The target is a CobE/GbiG C-terminal domain-containing protein from Pseudomonas, possibly represented here by a single domain. Its site comprises a β-strand, the adjoining loops and helices, and the N-terminal segment. The structures and all effects on binding described here come from prediction, and none is a laboratory measurement.

Target sequence: MPLPIPSLLIAGIGCRRGCSAEHLRALLERTLGEHGRSLAELDALASIDGKRDEPGLRQLATLLERPVHFLAPAVLHDYEPRLLSPSAVALRETGCSSVAEAAALALAERLGGGRADLLGAKRSDDRASIALARLLTERELP

Starting 63-residue minibinder: MDPLARYAFELFVRAREDPELRSRLAASFRDEYRDPDGSVTNMPRPMSREELDRIAREIDALR

Folding the sequences together gives this model.
Amino acid sequence: MPLPIPSLLIAGIGCRRGCSAEHLRALLERTLGEHGRSLAELDALASIDGKRDEPGLRQLATLLERPVHFLAPAVLHDYEPRLLSPSAVALRETGCSSVAEAAALALAERLGGGRADLLGAKRSDDRASIALARLLTERELP
Amino acid sequence: MDPLARYAFELFVRAREDPELRSRLAASFRDEYRDPDGSVTNMPRPMSREELDRIAREIDALR
């Protein structure tokens, strides 16, 4: 049996074409700081498959020495009812109302084998959005 | 997910307090995996089972 993963922190990222790794890192550090977390606590990055060729996202994963997952839109679609900040614009452009929130939840549950939750609504600026998800402990499960 | 890749990632999470071990596991992040549902992961190509077992023992020795 695989070992349980006792804590897991995932950053979900949506970004415009050409968003730099430096911009993403700054937004990620700011988002983590708002929740009392650091880059060292981050276990993986997640986004949507359509962003797999974005150099900034791939460069960020390399810089942080963290794996990055690009999830299929169908996987993310199942998370629509659980999003805190859905956007009609994002839905039209990507097929997902919030890539950041959906990817964070989906990857946390996929990797953790359990239920995850968002630390809060995504943080967005003019180029990118970032959301954080954590795996719930057994005490926290409904 | 490939079972060795899953094992490597589980060790990566467990090594949170050990940046050197995390960096060694992360050095294998070279290939992409496409899951049956179409998702793409840039997870480490599984290190050998023997290498992962050595790292697991290093983690346990820190306890």

The binder's first helix lies against target Ile5, Leu8, Pro67 and Leu111, its second helix meets Glu65, and its second strand pairs with the target backbone around Val68 and Phe70. Each step modifies the reference, meaning the best design so far, and is compared with it.

Step 1 changes glutamate 32 to aspartate and proline 44 to alanine, which probably leaves the binder holding the target more tightly. Both are loop positions. The shorter acid keeps the salt bridge to target Arg58, position 44 makes no stable contact in either form, and binder Thr41 loses a hydrogen bond to target His69. These contacts do not explain the gain, and neither substitution can be credited alone. The variant becomes the reference.

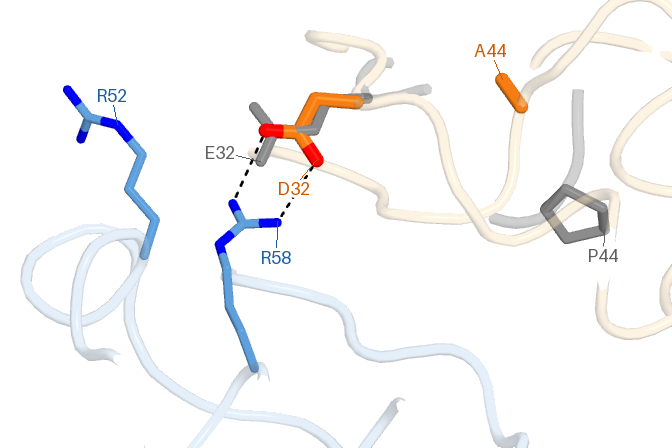
Glutamate 32 to aspartate and proline 44 to alanine, with target Arg52 and Arg58; in the close-ups, old side chains are gray, new ones orange and target residues blue. Throughout, dashed lines are the polar contacts of just the one model drawn; some don't hold up in repeat predictions, and the text doesn't count them.

Step 2 changes arginine 22 to tyrosine and aspartate 32 to threonine. The predicted verdict is a large loss, with no reliable binding mode. Binder Arg22, in the second helix, forms a salt bridge with target Asp43 despite lying near Arg66, while binder Asp32 pairs with target Arg58. Neutral replacements can form neither bridge, and either loss may be responsible. The reference stands.

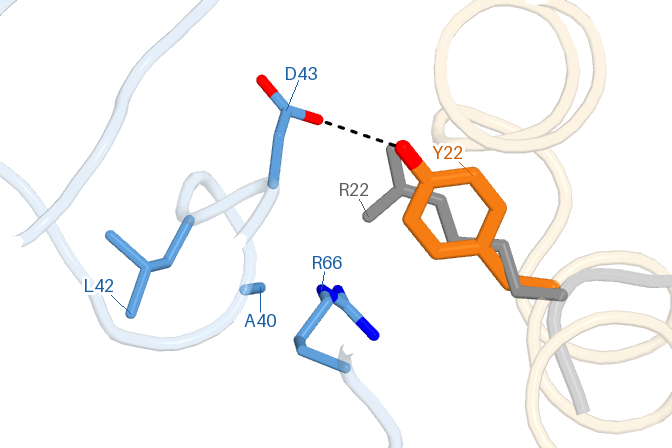
Arginine 22 to tyrosine, with target Ala40, Leu42, Asp43 and Arg66.

In step 3, the phenylalanine 9 to tyrosine variant is predicted to bind far worse and cannot be placed with confidence. Binder Phe9 projects from the first helix among target Ile5, Leu8, Asp43, Ala44, Pro67 and Leu111. Tyrosine adds only a hydroxyl, which suggests that this largely nonpolar pocket lacks either the room or a hydrogen-bonding partner for it. Phenylalanine is retained.

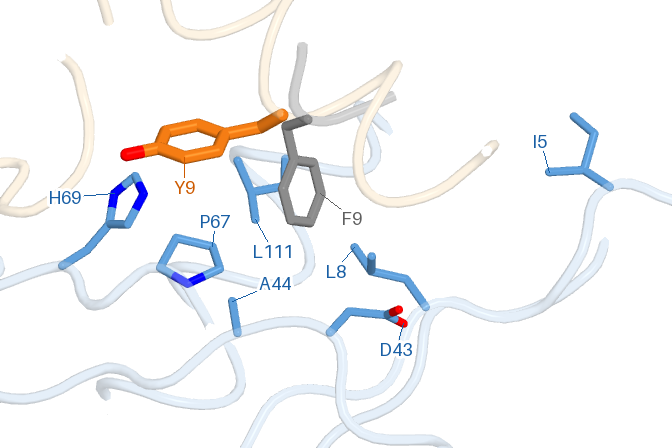
Phenylalanine 9 to tyrosine, with target Ile5, Leu8, Pro67, Leu111 and neighboring residues.

Step 4, alanine 26 to proline, probably leaves the binder attached less tightly. Binder Ala26 rests against target Glu65, whereas proline makes no persistent contact. The salt bridge from binder Arg22 to target Asp43 and the hydrogen bond from binder Ser23 to target Glu65 also disappear. Proline lacks a backbone amide hydrogen and plausibly distorts the second helix, which carries all of these contacts. The substitution is dropped.

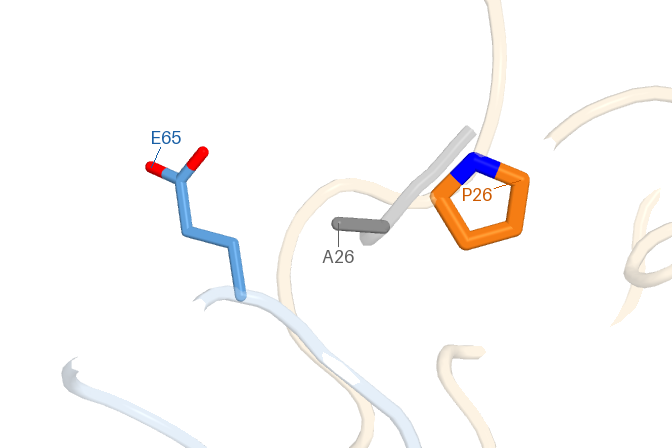
Alanine 26 to proline, with target Glu65.

Step 5 changes glutamate 10 to asparagine and aspartate 37 to glutamine. The computed result is a loss, and the binding geometry is uncertain. Binder Glu10, in the first helix, contacts target Pro2, Ile5 and the Leu3 backbone. Binder Asp37, in the loop between the strands, lies against target Val75 and forms a salt bridge with Arg110. Both charges are removed together, so their contributions cannot be separated. Neither change is kept.

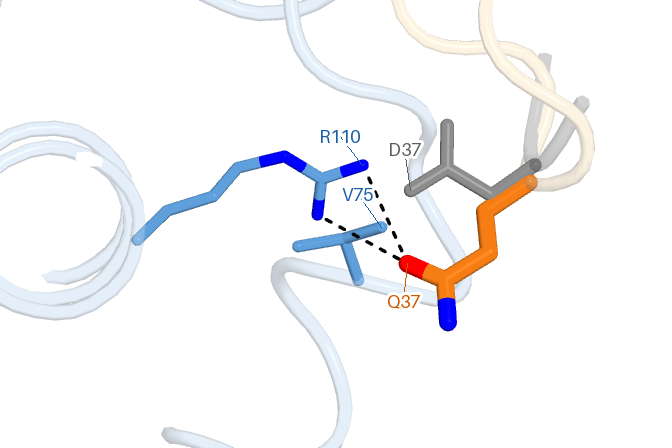
Aspartate 37 to glutamine, with target Val75 and Arg110.

In step 6, the variant with arginine 6 to alanine and aspartate 32 to alanine is expected to bind much worse, and no dependable complex emerges. Alanine can supply neither the hydrogen bond from first-helix Arg6 to the target Leu111 backbone nor the salt bridge to target Arg58. Removal of the acid at binder position 32 again accompanies a large loss, but again alongside another substitution. The reference is unchanged.

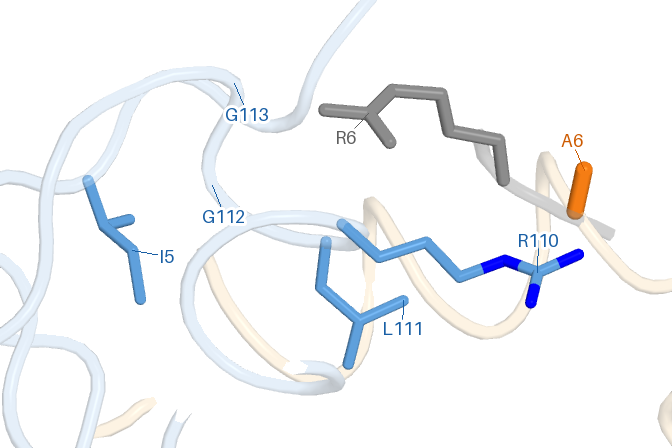
Arginine 6 to alanine, with target Ile5, Arg110, Leu111, Gly112 and Gly113.

Step 7, tyrosine 33 to arginine, probably tightens binding. Neither side chain at this first-strand position touches the target consistently. Elsewhere, binder Met43 comes to rest on target Pro67, and binder Asp35 loses its salt bridge to target Arg110. The benefit may be indirect, arising from a small adjustment of the binder's strands. Arg33 is carried forward.

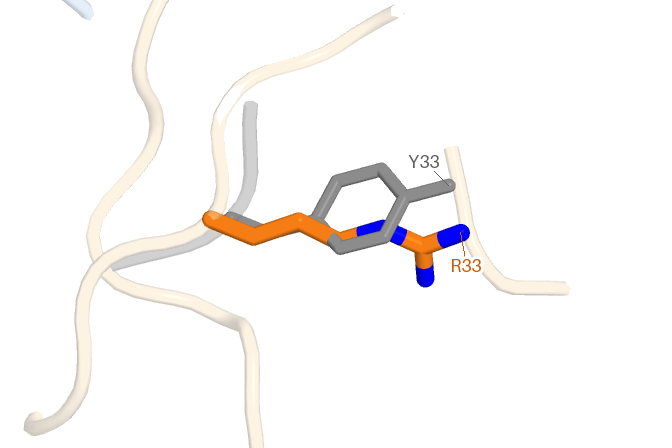
Tyrosine 33 to arginine, with no target residue close enough to be drawn.

Step 8 changes valine 13 to alanine and asparagine 42 to phenylalanine. The prediction is a large loss, without a well-defined complex. Binder Val13, in the first helix, packs against target Ile5 and Asp43. Binder Asn42, just after the second strand, contacts target Pro67 and Val68 and hydrogen-bonds to the Val68 backbone. Alanine may leave a gap, and phenylalanine may crowd the strand edge while offering no polar group. Both are discarded.

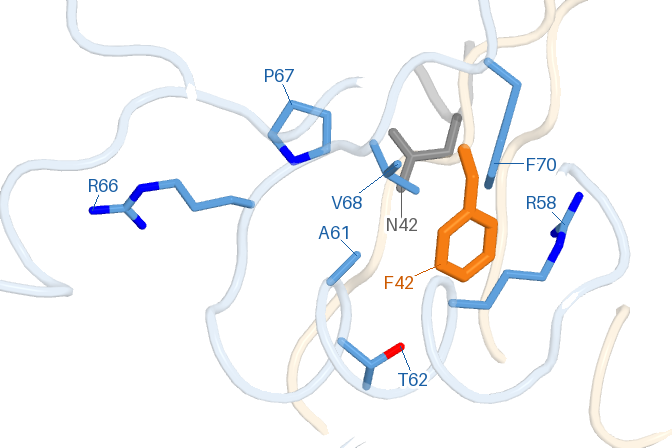
Asparagine 42 to phenylalanine, with target Arg66, Pro67, Val68, Phe70 and neighboring residues.

In step 9, the arginine 16 to alanine variant is modelled as binding far worse, with no credible placement on the target. From the loop after the first helix, binder Arg16 hydrogen-bonds to the side chain and backbone of target Ser7 and forms a salt bridge with Asp43. This single substitution suggests that the reach, charge and hydrogen-bond donors of arginine make it an anchor. Arg16 stays.

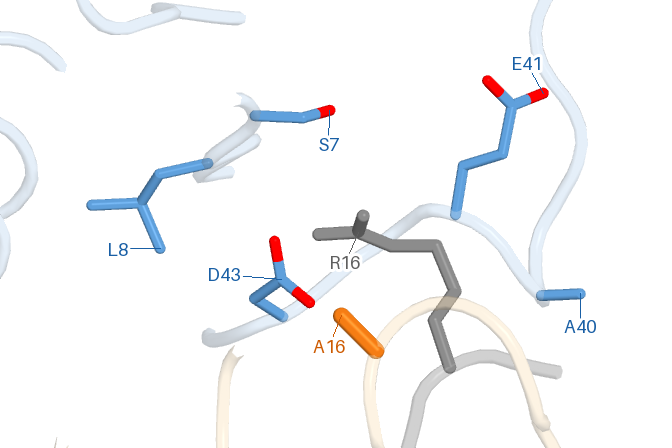
Arginine 16 to alanine, with the variant laid onto the earlier design's pose beside target Ser7, Leu8, Ala40, Glu41 and Asp43.

Step 10, glutamate 10 to serine with arginine 16 to tyrosine, probably weakens binding greatly and leaves its geometry unresolved. In this reference, binder Glu10 only grazes target Pro2, Leu3 and Ile5. Position 16 is the likelier cause, since tyrosine restores bulk but not the charge that pairs with target Asp43, although serine may contribute. The reference is retained.

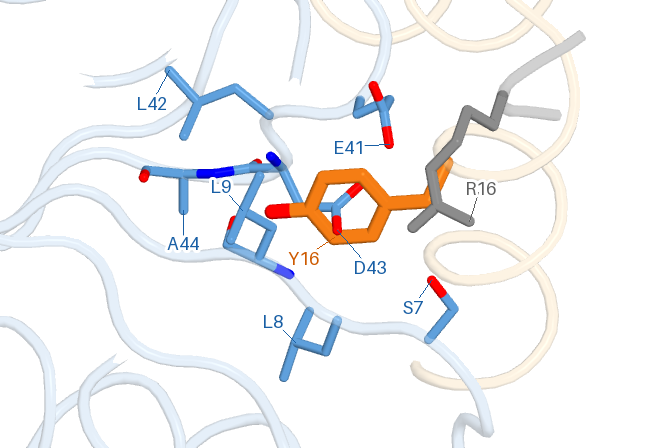
Arginine 16 to tyrosine, with the variant laid onto the earlier design's pose beside target Ser7, Glu41, Asp43 and neighboring residues.

Step 11 changes arginine 34 to tryptophan. The computed verdict is a large loss. Binder Arg34, in the first strand, forms a salt bridge with target Asp49 while lying near Arg52. Tryptophan removes that like-charge pairing and packs against Arg52, but gives up the bridge. Binder Asp37 also loses contact with target Val75, and binder Ser39 its hydrogen bond to the target Ala72 backbone. The new packing appears to be poor compensation, and Arg34 remains.

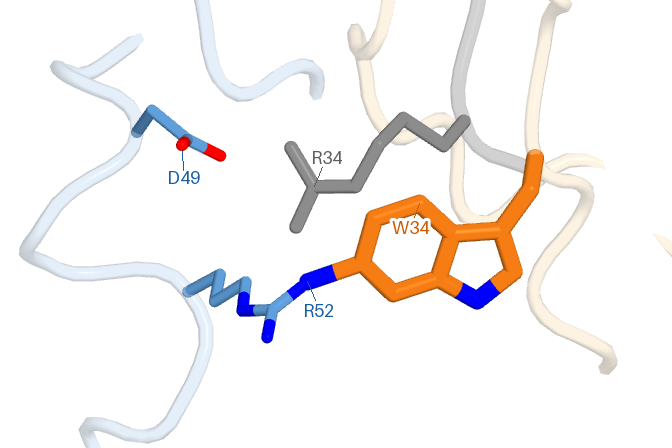
Arginine 34 to tryptophan, with target Asp49 and Arg52.

In step 12, the aspartate 35 to leucine variant is predicted to bind better. Binder Asp35, in the first strand, has no lasting target contact in the reference. Leucine brushes target Arg110, and binder Met43 gains packing against target His69. Replacing an unpaired charge with a residue better suited to strands may help, though the direct contact is too light to explain much. This variant is the new reference.

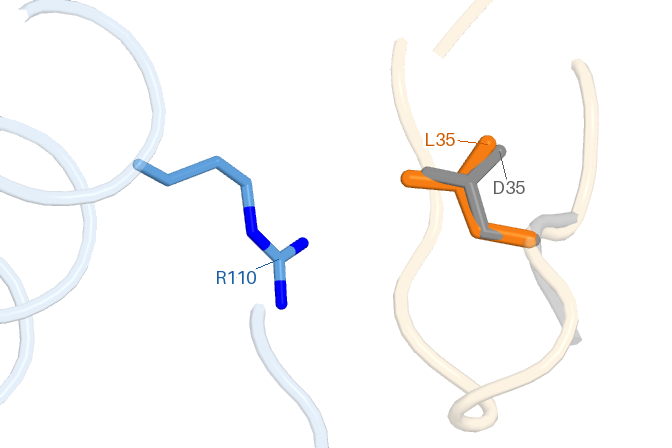
Aspartate 35 to leucine, with target Arg110.

Step 13, aspartate 37 to glutamine, this time alone, probably leaves binding much weaker. The contacts with target Val75 and Arg110 vanish, and glutamine only skims target Asp49 and Arg52. Binder Leu35 and Pro36 gain backbone hydrogen bonds to target Arg52, as does binder Val40 to target His69. Binder Arg34, however, loses its bridge to target Asp49, and binder Arg22 its bond to the target Leu42 backbone. This rearrangement suggests that the acid holds the strands in position, and Asp37 is kept.

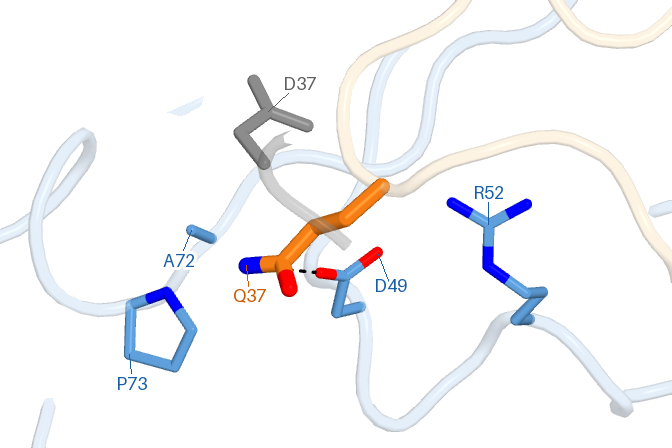
Aspartate 37 to glutamine, with the old binder laid onto the new pose beside target Asp49, Arg52, Ala72 and Pro73.

Step 14 changes aspartate 18 to histidine and arginine 63 to glutamine. The predicted result is a gain. One position lies in the loop between the first two helices and the other at the C-terminus, and neither engages the target steadily before or after. The contacts offer no explanation, and both substitutions enter the reference together.

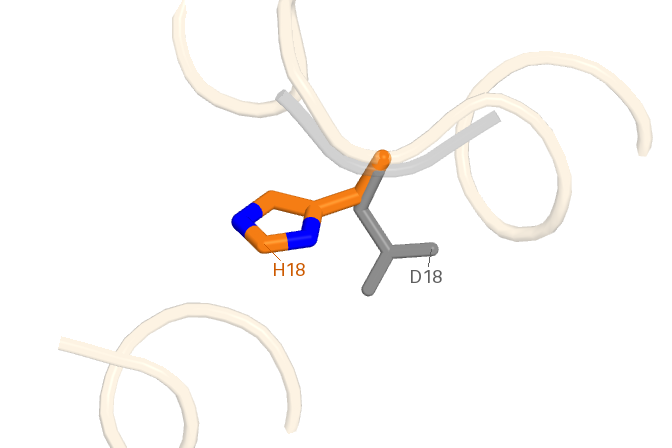
Aspartate 18 to histidine, with no target residue close enough to be drawn.

In step 15, the variant with phenylalanine 12 to methionine and arginine 16 to tyrosine is expected to bind worse. Methionine preserves the first helix's packing against target Asp43 and Arg66 and adds Pro67. Tyrosine makes only marginal contact with target Ala40, giving up the bonds to Ser7 and Asp43 and the packing against Glu41. Binder Phe9 and Phe29 lose contact with target Ala44 and Arg66, respectively. Loss of the arginine again seems the likelier cause, and neither substitution is adopted.

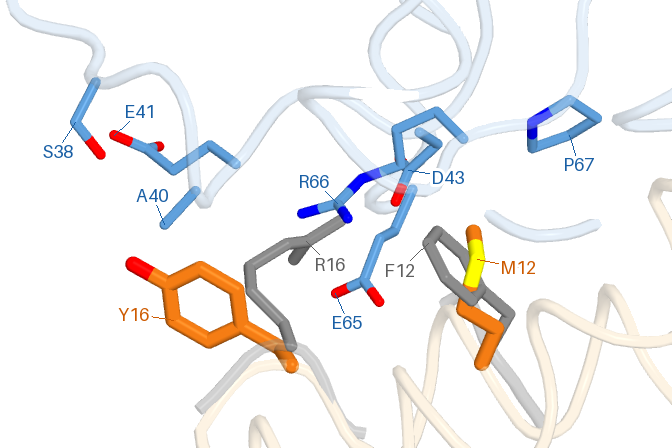
Phenylalanine 12 to methionine and arginine 16 to tyrosine, with target Ala40, Asp43, Arg66, Pro67 and neighboring residues.

Step 16, methionine 43 to glutamine, probably loosens binding substantially. Glutamine at this loop position still packs against target Pro67 and His69 and adds a hydrogen bond to His69, so the contacts alone do not account for the loss. Shielding a polar amide from water may cost more than that bond returns. Methionine is retained.

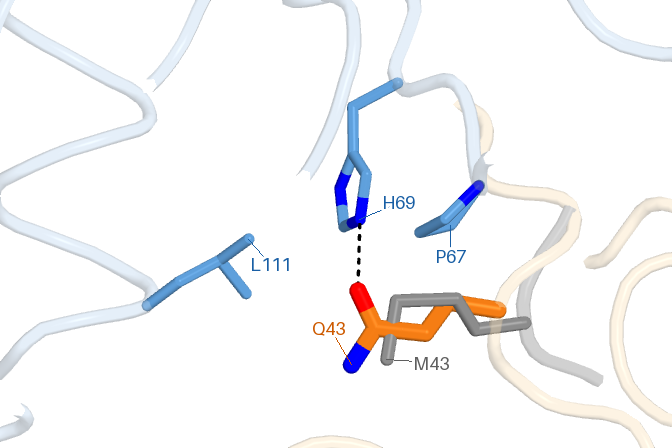
Methionine 43 to glutamine, with target Pro67, His69 and Leu111.

The best design is that of step 14, which carries His18, Asp32, Arg33, Leu35, Ala44 and Gln63. It is predicted to bind far better than the starting binder, and its interface is modelled with confidence.

Final sequence: MDPLARYAFELFVRAREHPELRSRLAASFRDDRRLPDGSVTNMARPMSREELDRIAREIDALQ

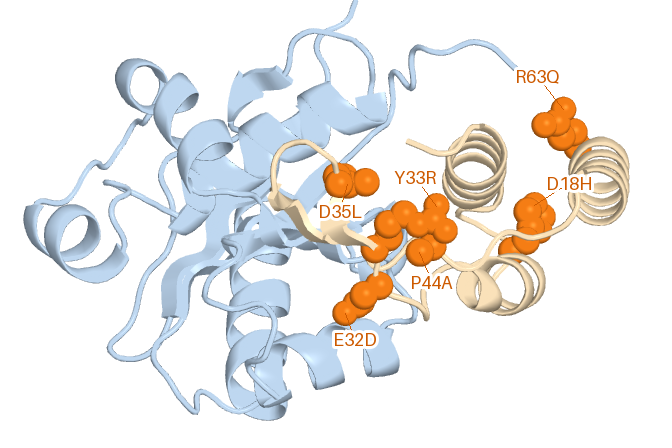
The final complex, with the target in pale blue, the binder in pale orange and side chains that differ from the start as orange spheres.

The predictions favor a binder with nonpolar packing and well-placed charge pairs. Binder Phe9 fills the pocket around target Ile5, Leu8, Pro67 and Leu111, and binder Met43 covers target Pro67 and His69. Among the charges, single substitutions support binder Arg16 at target Ser7 and Asp43, Arg34 at target Asp49, and Asp37 at target Arg110. Binder Arg6, Phe12, Val13, Arg22, Asn42 and an acid at position 32 also appear useful, but were changed only in combination. Backbone pairing with target Val68 and Phe70 persists in the final design.

The predictions disfavor added polarity at binder positions 9 and 43, proline at position 26, and neutral replacements for the paired charges, even when new contacts form. The predicted gains come from conservative or peripheral substitutions that leave these anchors in place.